Designing a minibinder for a Staphylococcus pathogenicity island protein

How can a small protein hold a surface that mixes exposed backbone, hydrophobic side chains and scattered charges? This site on a Staphylococcus pathogenicity island protein poses that problem, since each polar group that gives up water needs a suitable partner in return.

Target: MTKDELNVYIINFIKYHTLVSFIDLEELFESLHIGYQGDFTFVHVDNENIVLWHGWSMEVINIVGSLLSSKQLELVRTDVTTYVRHGMYLNLPVMTNPFDYSDARWLPVTLKLSDTMNTLLH

Starting 70-residue binder: MKEIYIPRIRIKLEVLEEMGFTIFDETEVIKKDNELILIDKDGRKAVLDKKNGLEPDQEGDEKARKVRVQ

Predicted complex (target, then binder):
């Protein structure tokens, strides 16, 4: 599967489901037989101590990261329940205050289509 | 570059089923250092830890390599 083909699957998946967690994306990758597992950590561009997710390959992180950097997707804050409901979470303190940076913190997020992308598709 | 270990934790859903606990959208989650506390809409609690209901989802994470995103 090409990178462009995978991008289309990801965008259509998020279009259909509206808000998508990283666990939901892992389920999509499994259904497409895409290897996603690795030892890389998805961190926020503003601060490496703001952890979004963990356990992906660099290739898959870069694919989703490119969709974020090109403004096709946006991050939406969520809470731990989104992840616990799927049976998985990160063993890090959850970020509650802006920018306590002495240690890594987990910021639970979902992905949505950007406002521009959502307008074009509807 | 400093290596950071960030374990992914899996919830053994079979343990919750044995306790008679089902997770819904309304379930309150309290995440603490060594345990996870779940409270349903009726006020029932399930307390999970690594001796009962929690396990690492990923083993052998020797280093975490950071990839910055937007």
């Amino acid at each position: 599967m090409t990178k462009d083909e995978l991008n289309v699957y990801i965008i259509n998946f998020i279009k259909y489901h509206t808000l998508v967690s990283f666990i939901d994306l892992e389920e999509l990758f499994e259904s497409l037989h895409i290897g996603y597992q690795g030892d890389f950590t998805f961190v926020h561009v503003d601060n490496e101590n703001i952890v979004l997710w963990h356990g992906w390959s660099m290739e898959v992180i870069n694919i989703v990261g490119s969709l974020l950097s090109s403004k096709q997707l946006e991050l939406v804050r969520t809470d731990v329940t989104t992840y616990v409901r799927h049976g998985m979470y990160l063993n890090l303190p959850v970020m509650t205050n802006p920018f306590d940076y002495s240690d890594a913190r987990w910021l639970p997020v979902t992905l949505k289509l950007s406002d521009t992308m959502n307008t074009l598709l509807h | 570059m400093k290596e950071i270990y960030i374990p992914r934790i899996r919830i053994k859903l079979e343990v919750l089923e044995e306790m008679g606990f089902t997770i819904f959208d309304e379930t309150e989650v309290i995440k603490k250092d060594n345990e996870l506390i779940l409270i349903d809409k009726d006020g029932r609690k399930a307390v999970l830890d690594k001796k009962n209901g929690l396990e690492p989802d990923q083993e052998g994470d020797e280093k975490a390599r950071k990839v910055r995103v937007q």

All structures are computed rather than measured, and each change in binding reflects how a prediction rates the variant's interface. Every step mutates the baseline, the best binder so far, and only improvements are carried forward. Mutated residues belong to the binder, and the partners they contact belong to the target.

Step 1. Is binding to the target enhanced by I9V/K66I?

Result: No, predicted binding is diminished. Val9 keeps the contacts of Ile9 with target Tyr89 and Asn91. Ile66 gains Thr41 but loses the lysine's packing and salt bridge with Glu48, plausibly the costlier change.

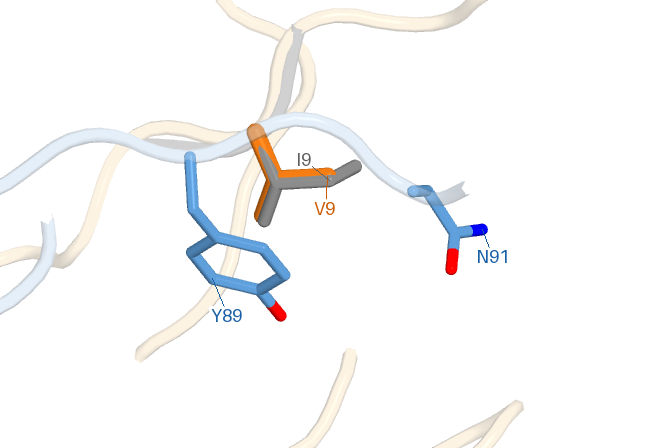
I9V beside target Tyr89 and Asn91, with the old side chain gray, the new one orange and target residues blue. The close-ups each come from a single predicted structure, whose polar contacts are dashed; the text goes by what most predictions agree on, which may be fewer bonds.

Step 2. True or false: D25P/K31M weakens binding.

Result: False, predicted binding is stronger, and this becomes the baseline. Pro25 gives up a salt bridge to target Arg85. Met31 drops the lysine's hydrogen bonds to the target backbone and rests against Tyr89 and Val94. A neutral side chain may suit that hydrophobic patch, though neither mutation is tested alone.

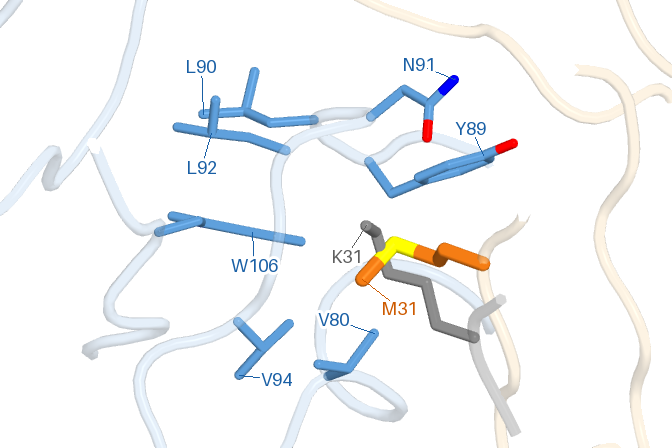
K31M with target Val80, Tyr89, Val94 and Trp106.

Step 3. Would I23L/V67F disrupt binding?

Result: Yes, modelled binding suffers. Leu23 loses target Thr81. Phe67 keeps the backbone hydrogen bonds but trades Phe40 and Met58 for Phe42, Asn62 and Gly65, suggesting that the ring cannot sit where valine does.

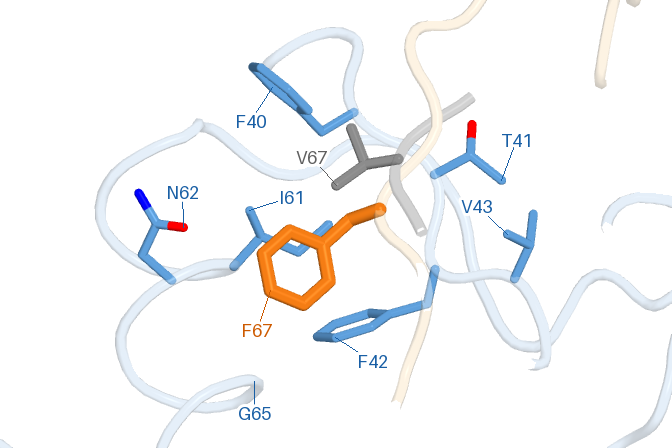
V67F with target Phe40, Phe42, Ile61, Asn62 and Gly65.

Step 4. Does P7V/R65P hurt binding?

Result: No, computed binding is essentially unchanged. Val7 preserves the backbone pairing with target Asn91. Pro65, lacking an amide hydrogen, loses the arginine's backbone bonds to Asp39 and Thr41. The contacts do not explain why this costs so little.

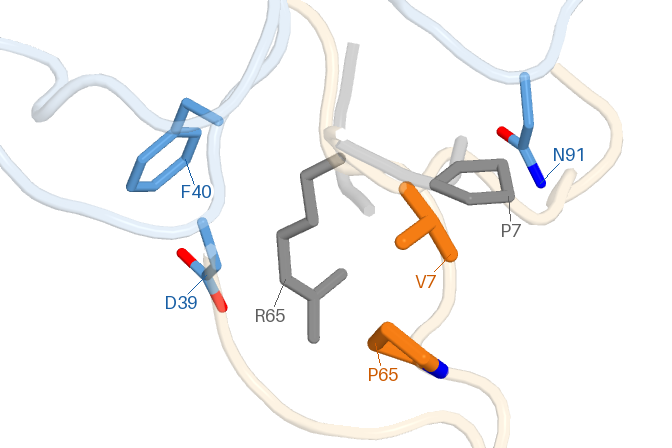
P7V/R65P with target Asp39, Phe40 and Asn91.

Step 5. Is binding enhanced by P7I/Q70E?

Result: No, it is predicted to be essentially unaltered. Ile7 also pairs with the backbone of target Asn91. Glu70 only grazes Val45 and Ser69, so the glutamine's closer contacts there appear dispensable.

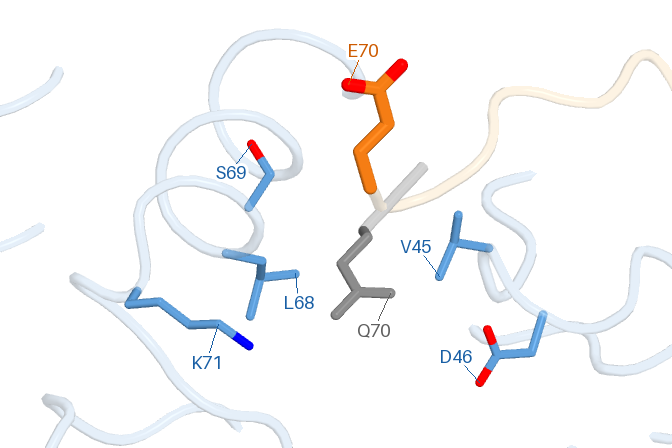
Q70E with target Val45, Leu68 and Ser69.

Step 6. True or false: R8Y/V67I makes a weaker binder.

Result: True, it is predicted to be far weaker. In the baseline, Arg8 forms a salt bridge with target Glu26, lies against Trp53 and His54, and hydrogen bonds to the His54 backbone. Val67 nestles among Phe40, Met58 and Ile61. The variant cannot be placed reliably, so its contacts are unknown.

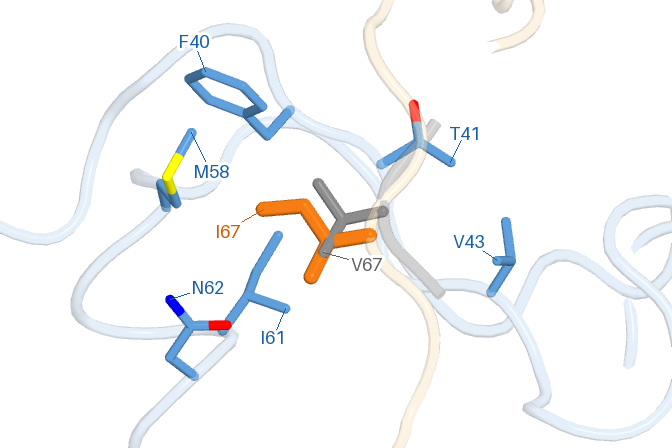
V67I with target Phe40, Met58 and Ile61.

Step 7. Would R10L/D57I disrupt binding?

Result: Yes, expected binding falls. Position 10 makes only glancing contact before and after, while Ile57 loses the aspartate's contact with target Met88. That loss may contribute, and neither new hydrophobic side chain finds a firm seat on the target.

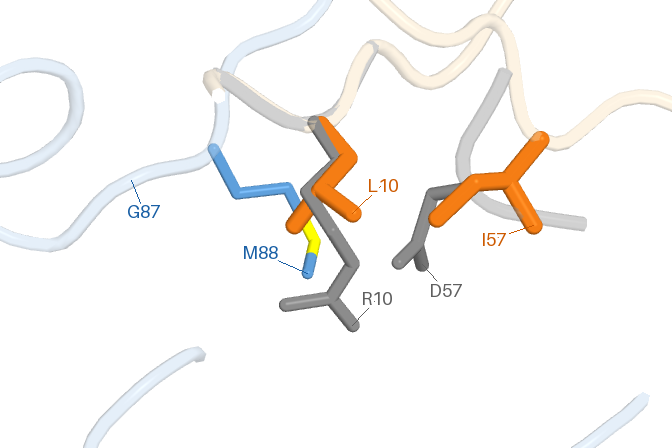
R10L/D57I with target Gly87 and Met88.

Step 8. Does R8F/I9V hurt binding?

Result: Yes, it hurts predicted binding badly. Phe8 lies against target Trp53, His54, Gly55, Met88 and Leu90, but cannot supply the Glu26 salt bridge or the hydrogen bond to His54. Val9 keeps its pairing with Tyr89, making the lost arginine the likelier cause.

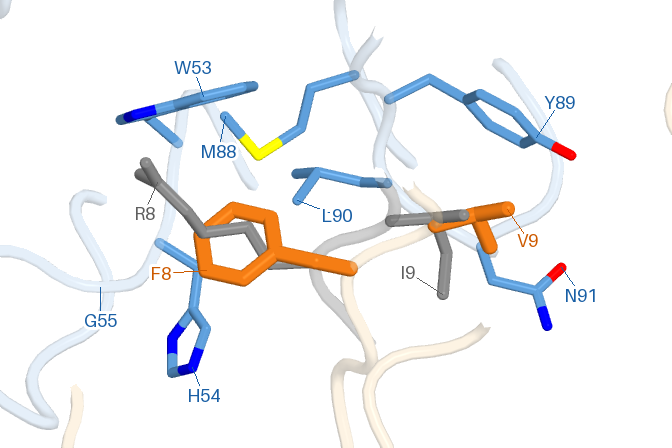
R8F/I9V with target Trp53, His54, Met88 and Tyr89.

Step 9. Is binding enhanced by D33A/L36Q?

Result: No, modelled binding is greatly diminished. Beforehand, the Asp33 backbone hydrogen bonds to target Asn91 and Leu36 leans on Tyr89. Polar glutamine may suit that aromatic neighbour poorly, but no trustworthy arrangement emerges to check this.

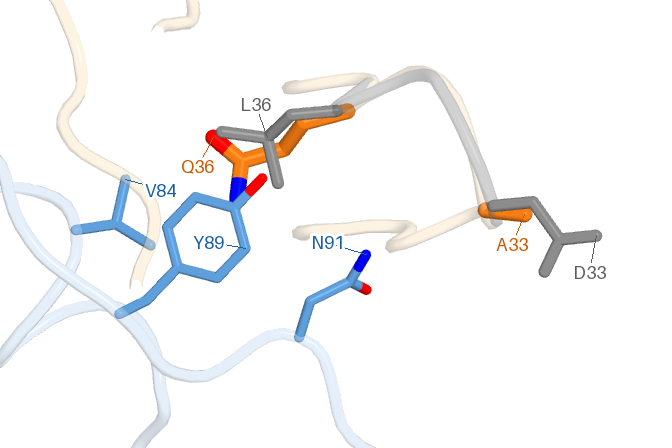
D33A/L36Q with target Val84, Tyr89 and Asn91.

Step 10. True or false: A64Y/V69I weakens binding.

Result: False; predicted binding barely shifts. Ala64 is peripheral, and Tyr64 finds no lasting partner. Ile69 loses the valine's packing against target Phe42 and Gly65 and its backbone bond to Val43, suggesting that the binder's tail can loosen cheaply.

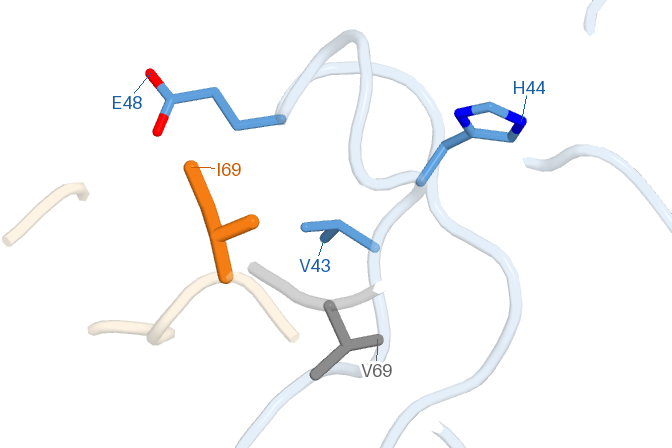
V69I with target Val43, His44 and Glu48, the old binder overlaid on the new pose.

Step 11. Would R8F/F24S disrupt binding?

Result: Yes, computed binding is severely disrupted. Position 24 only brushes target Thr81 either way, while Phe8 again keeps Trp53 and His54 as neighbours without the arginine's polar bonds. Two large losses with different accompanying mutations point toward R8F.

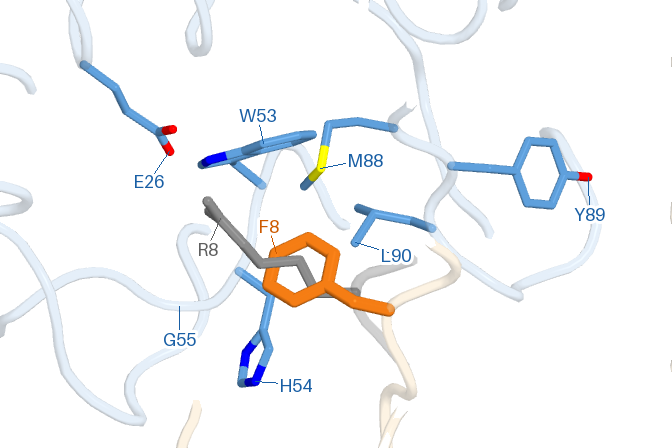
R8F with target Glu26, Trp53, His54, Met88 and Leu90.

Step 12. Does I23V/Q70M hurt binding?

Result: No, it is predicted to help, and both mutations join the baseline. Val23 retains target Thr81, Val84 and Arg85, and binder Val29 now reaches Val84. Met70 keeps Val45 and exchanges Ser69 for Leu68. Either a closer fit around the smaller valine or the methionine's hydrophobic contact could be responsible.

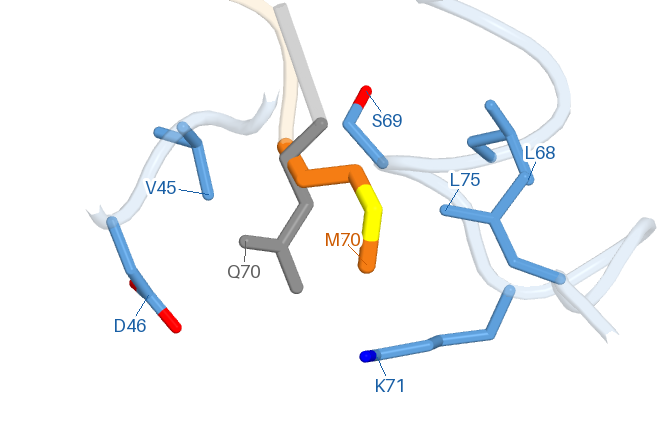
Q70M with target Val45, Leu68 and Ser69.

Step 13. Is binding enhanced by R8K/T27L?

Result: No, predicted binding is sharply diminished. Lys8 keeps the salt bridge to target Glu26 and the bond to the His54 backbone, but no longer lies against His54. Leu27 settles onto Thr81, which threonine only skims. Arginine's flat guanidinium group may offer more than charge, although T27L could share the blame.

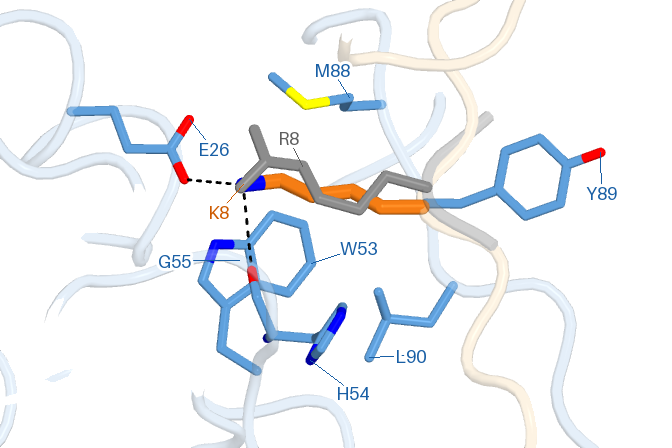
R8K with target Glu26, Trp53 and His54.

Step 14. True or false: I6V/K63P makes a weaker binder.

Result: False, it is modelled as stronger and becomes the baseline. Val6 keeps target His54 and Leu90, releases Thr41 and Val51, and gains Leu92. Pro63 loses a faint contact with Asp39. Binder Ile4, Arg10 and Arg68 now meet target Ala104, Met88 and Val45, respectively. A subtle reseating or a stiffer loop could explain the gain.

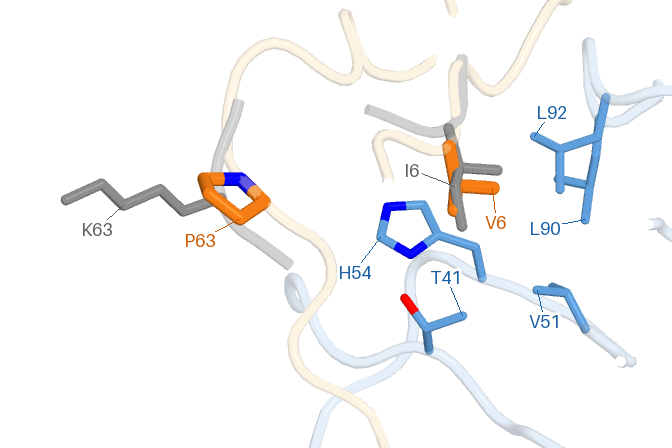
I6V/K63P with target Thr41, Val51, His54, Leu90 and Leu92.

Step 15. Would K2E/L38R disrupt binding?

Result: Yes, predicted binding drops steeply. In the baseline, Lys2 forms a salt bridge with target Asp103 and Leu38 touches Val84. Glu2 could repel the aspartate, and Arg38 could force a charge against a hydrophobic surface, but the variant's placement is too uncertain to confirm either.

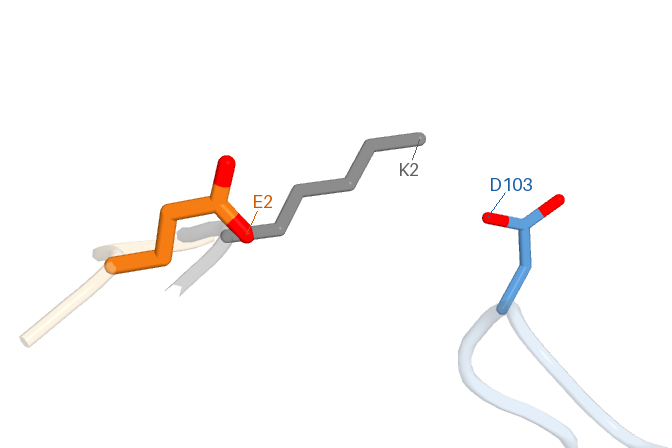
K2E with target Asp103, the variant overlaid on the earlier design's pose.

Step 16. Does P7G/K66R hurt binding?

Result: No, expected binding is essentially unchanged. Gly7 pairs with the backbone of target Asn91 even without a side chain. Arg66 stays against Val43 and Glu48, replacing the lysine's salt bridge with a hydrogen bond to the Glu48 backbone.

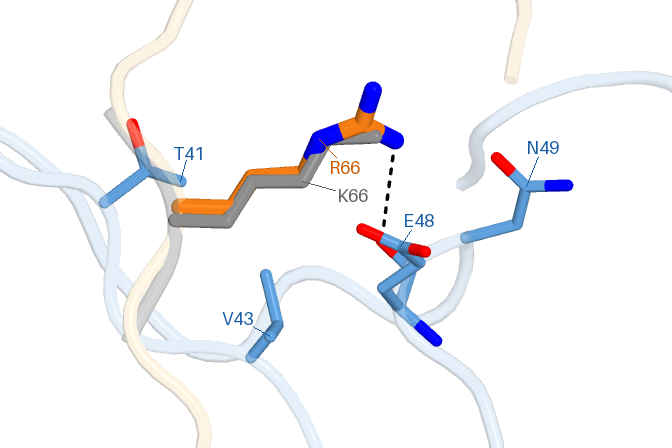
K66R with target Thr41, Val43, Glu48 and Asn49.

The best design is the baseline from step 14. It carries I6V/I23V/D25P/K31M/K63P/Q70M and is predicted to bind far better than the start, with a confidently modelled interface.

Final binder: MKEIYVPRIRIKLEVLEEMGFTVFPETEVIMKDNELILIDKDGRKAVLDKKNGLEPDQEGDEPARKVRVM

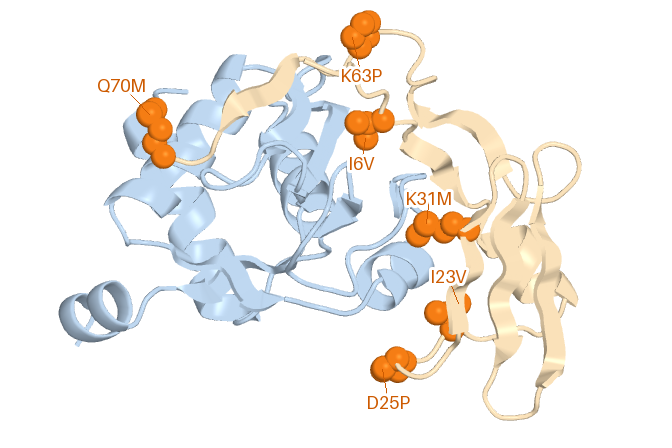
The final complex, with the target pale blue, the binder pale orange and side chains that differ from the start as orange spheres.

What, then, does this target want? The predictions favor backbone pairing along two edges: binder positions 7, 9 and 11 with target Asn91, Tyr89 and Gly87, and the strand around binder Val67 with target Thr41 and Val43. Their clearest side-chain preference is arginine at binder position 8, joining target Glu26, Trp53 and His54. Every variant with tyrosine, phenylalanine or lysine there fares far worse.

Because the mutations come in pairs, other preferences are more tentative. The predictions favor hydrophobic binder residues Val23, Met31, Leu36 and Leu38 over the patch around target Val84 and Tyr89. Elsewhere on the binder they favor compact valines at 6 and 67, methionine at 70, loop prolines at 25 and 63, and positive side chains at 2 and 66 facing target Asp103 and Glu48. Binder positions 7, 64, 65 and 69 tolerate the changes tried. Besides replacing Arg8, the changes they disfavor are an aromatic ring at 67, polar or charged groups at 36 and 38, an acid at 2, and swapping the charged residues at 10, 57 and 66 for hydrophobic ones.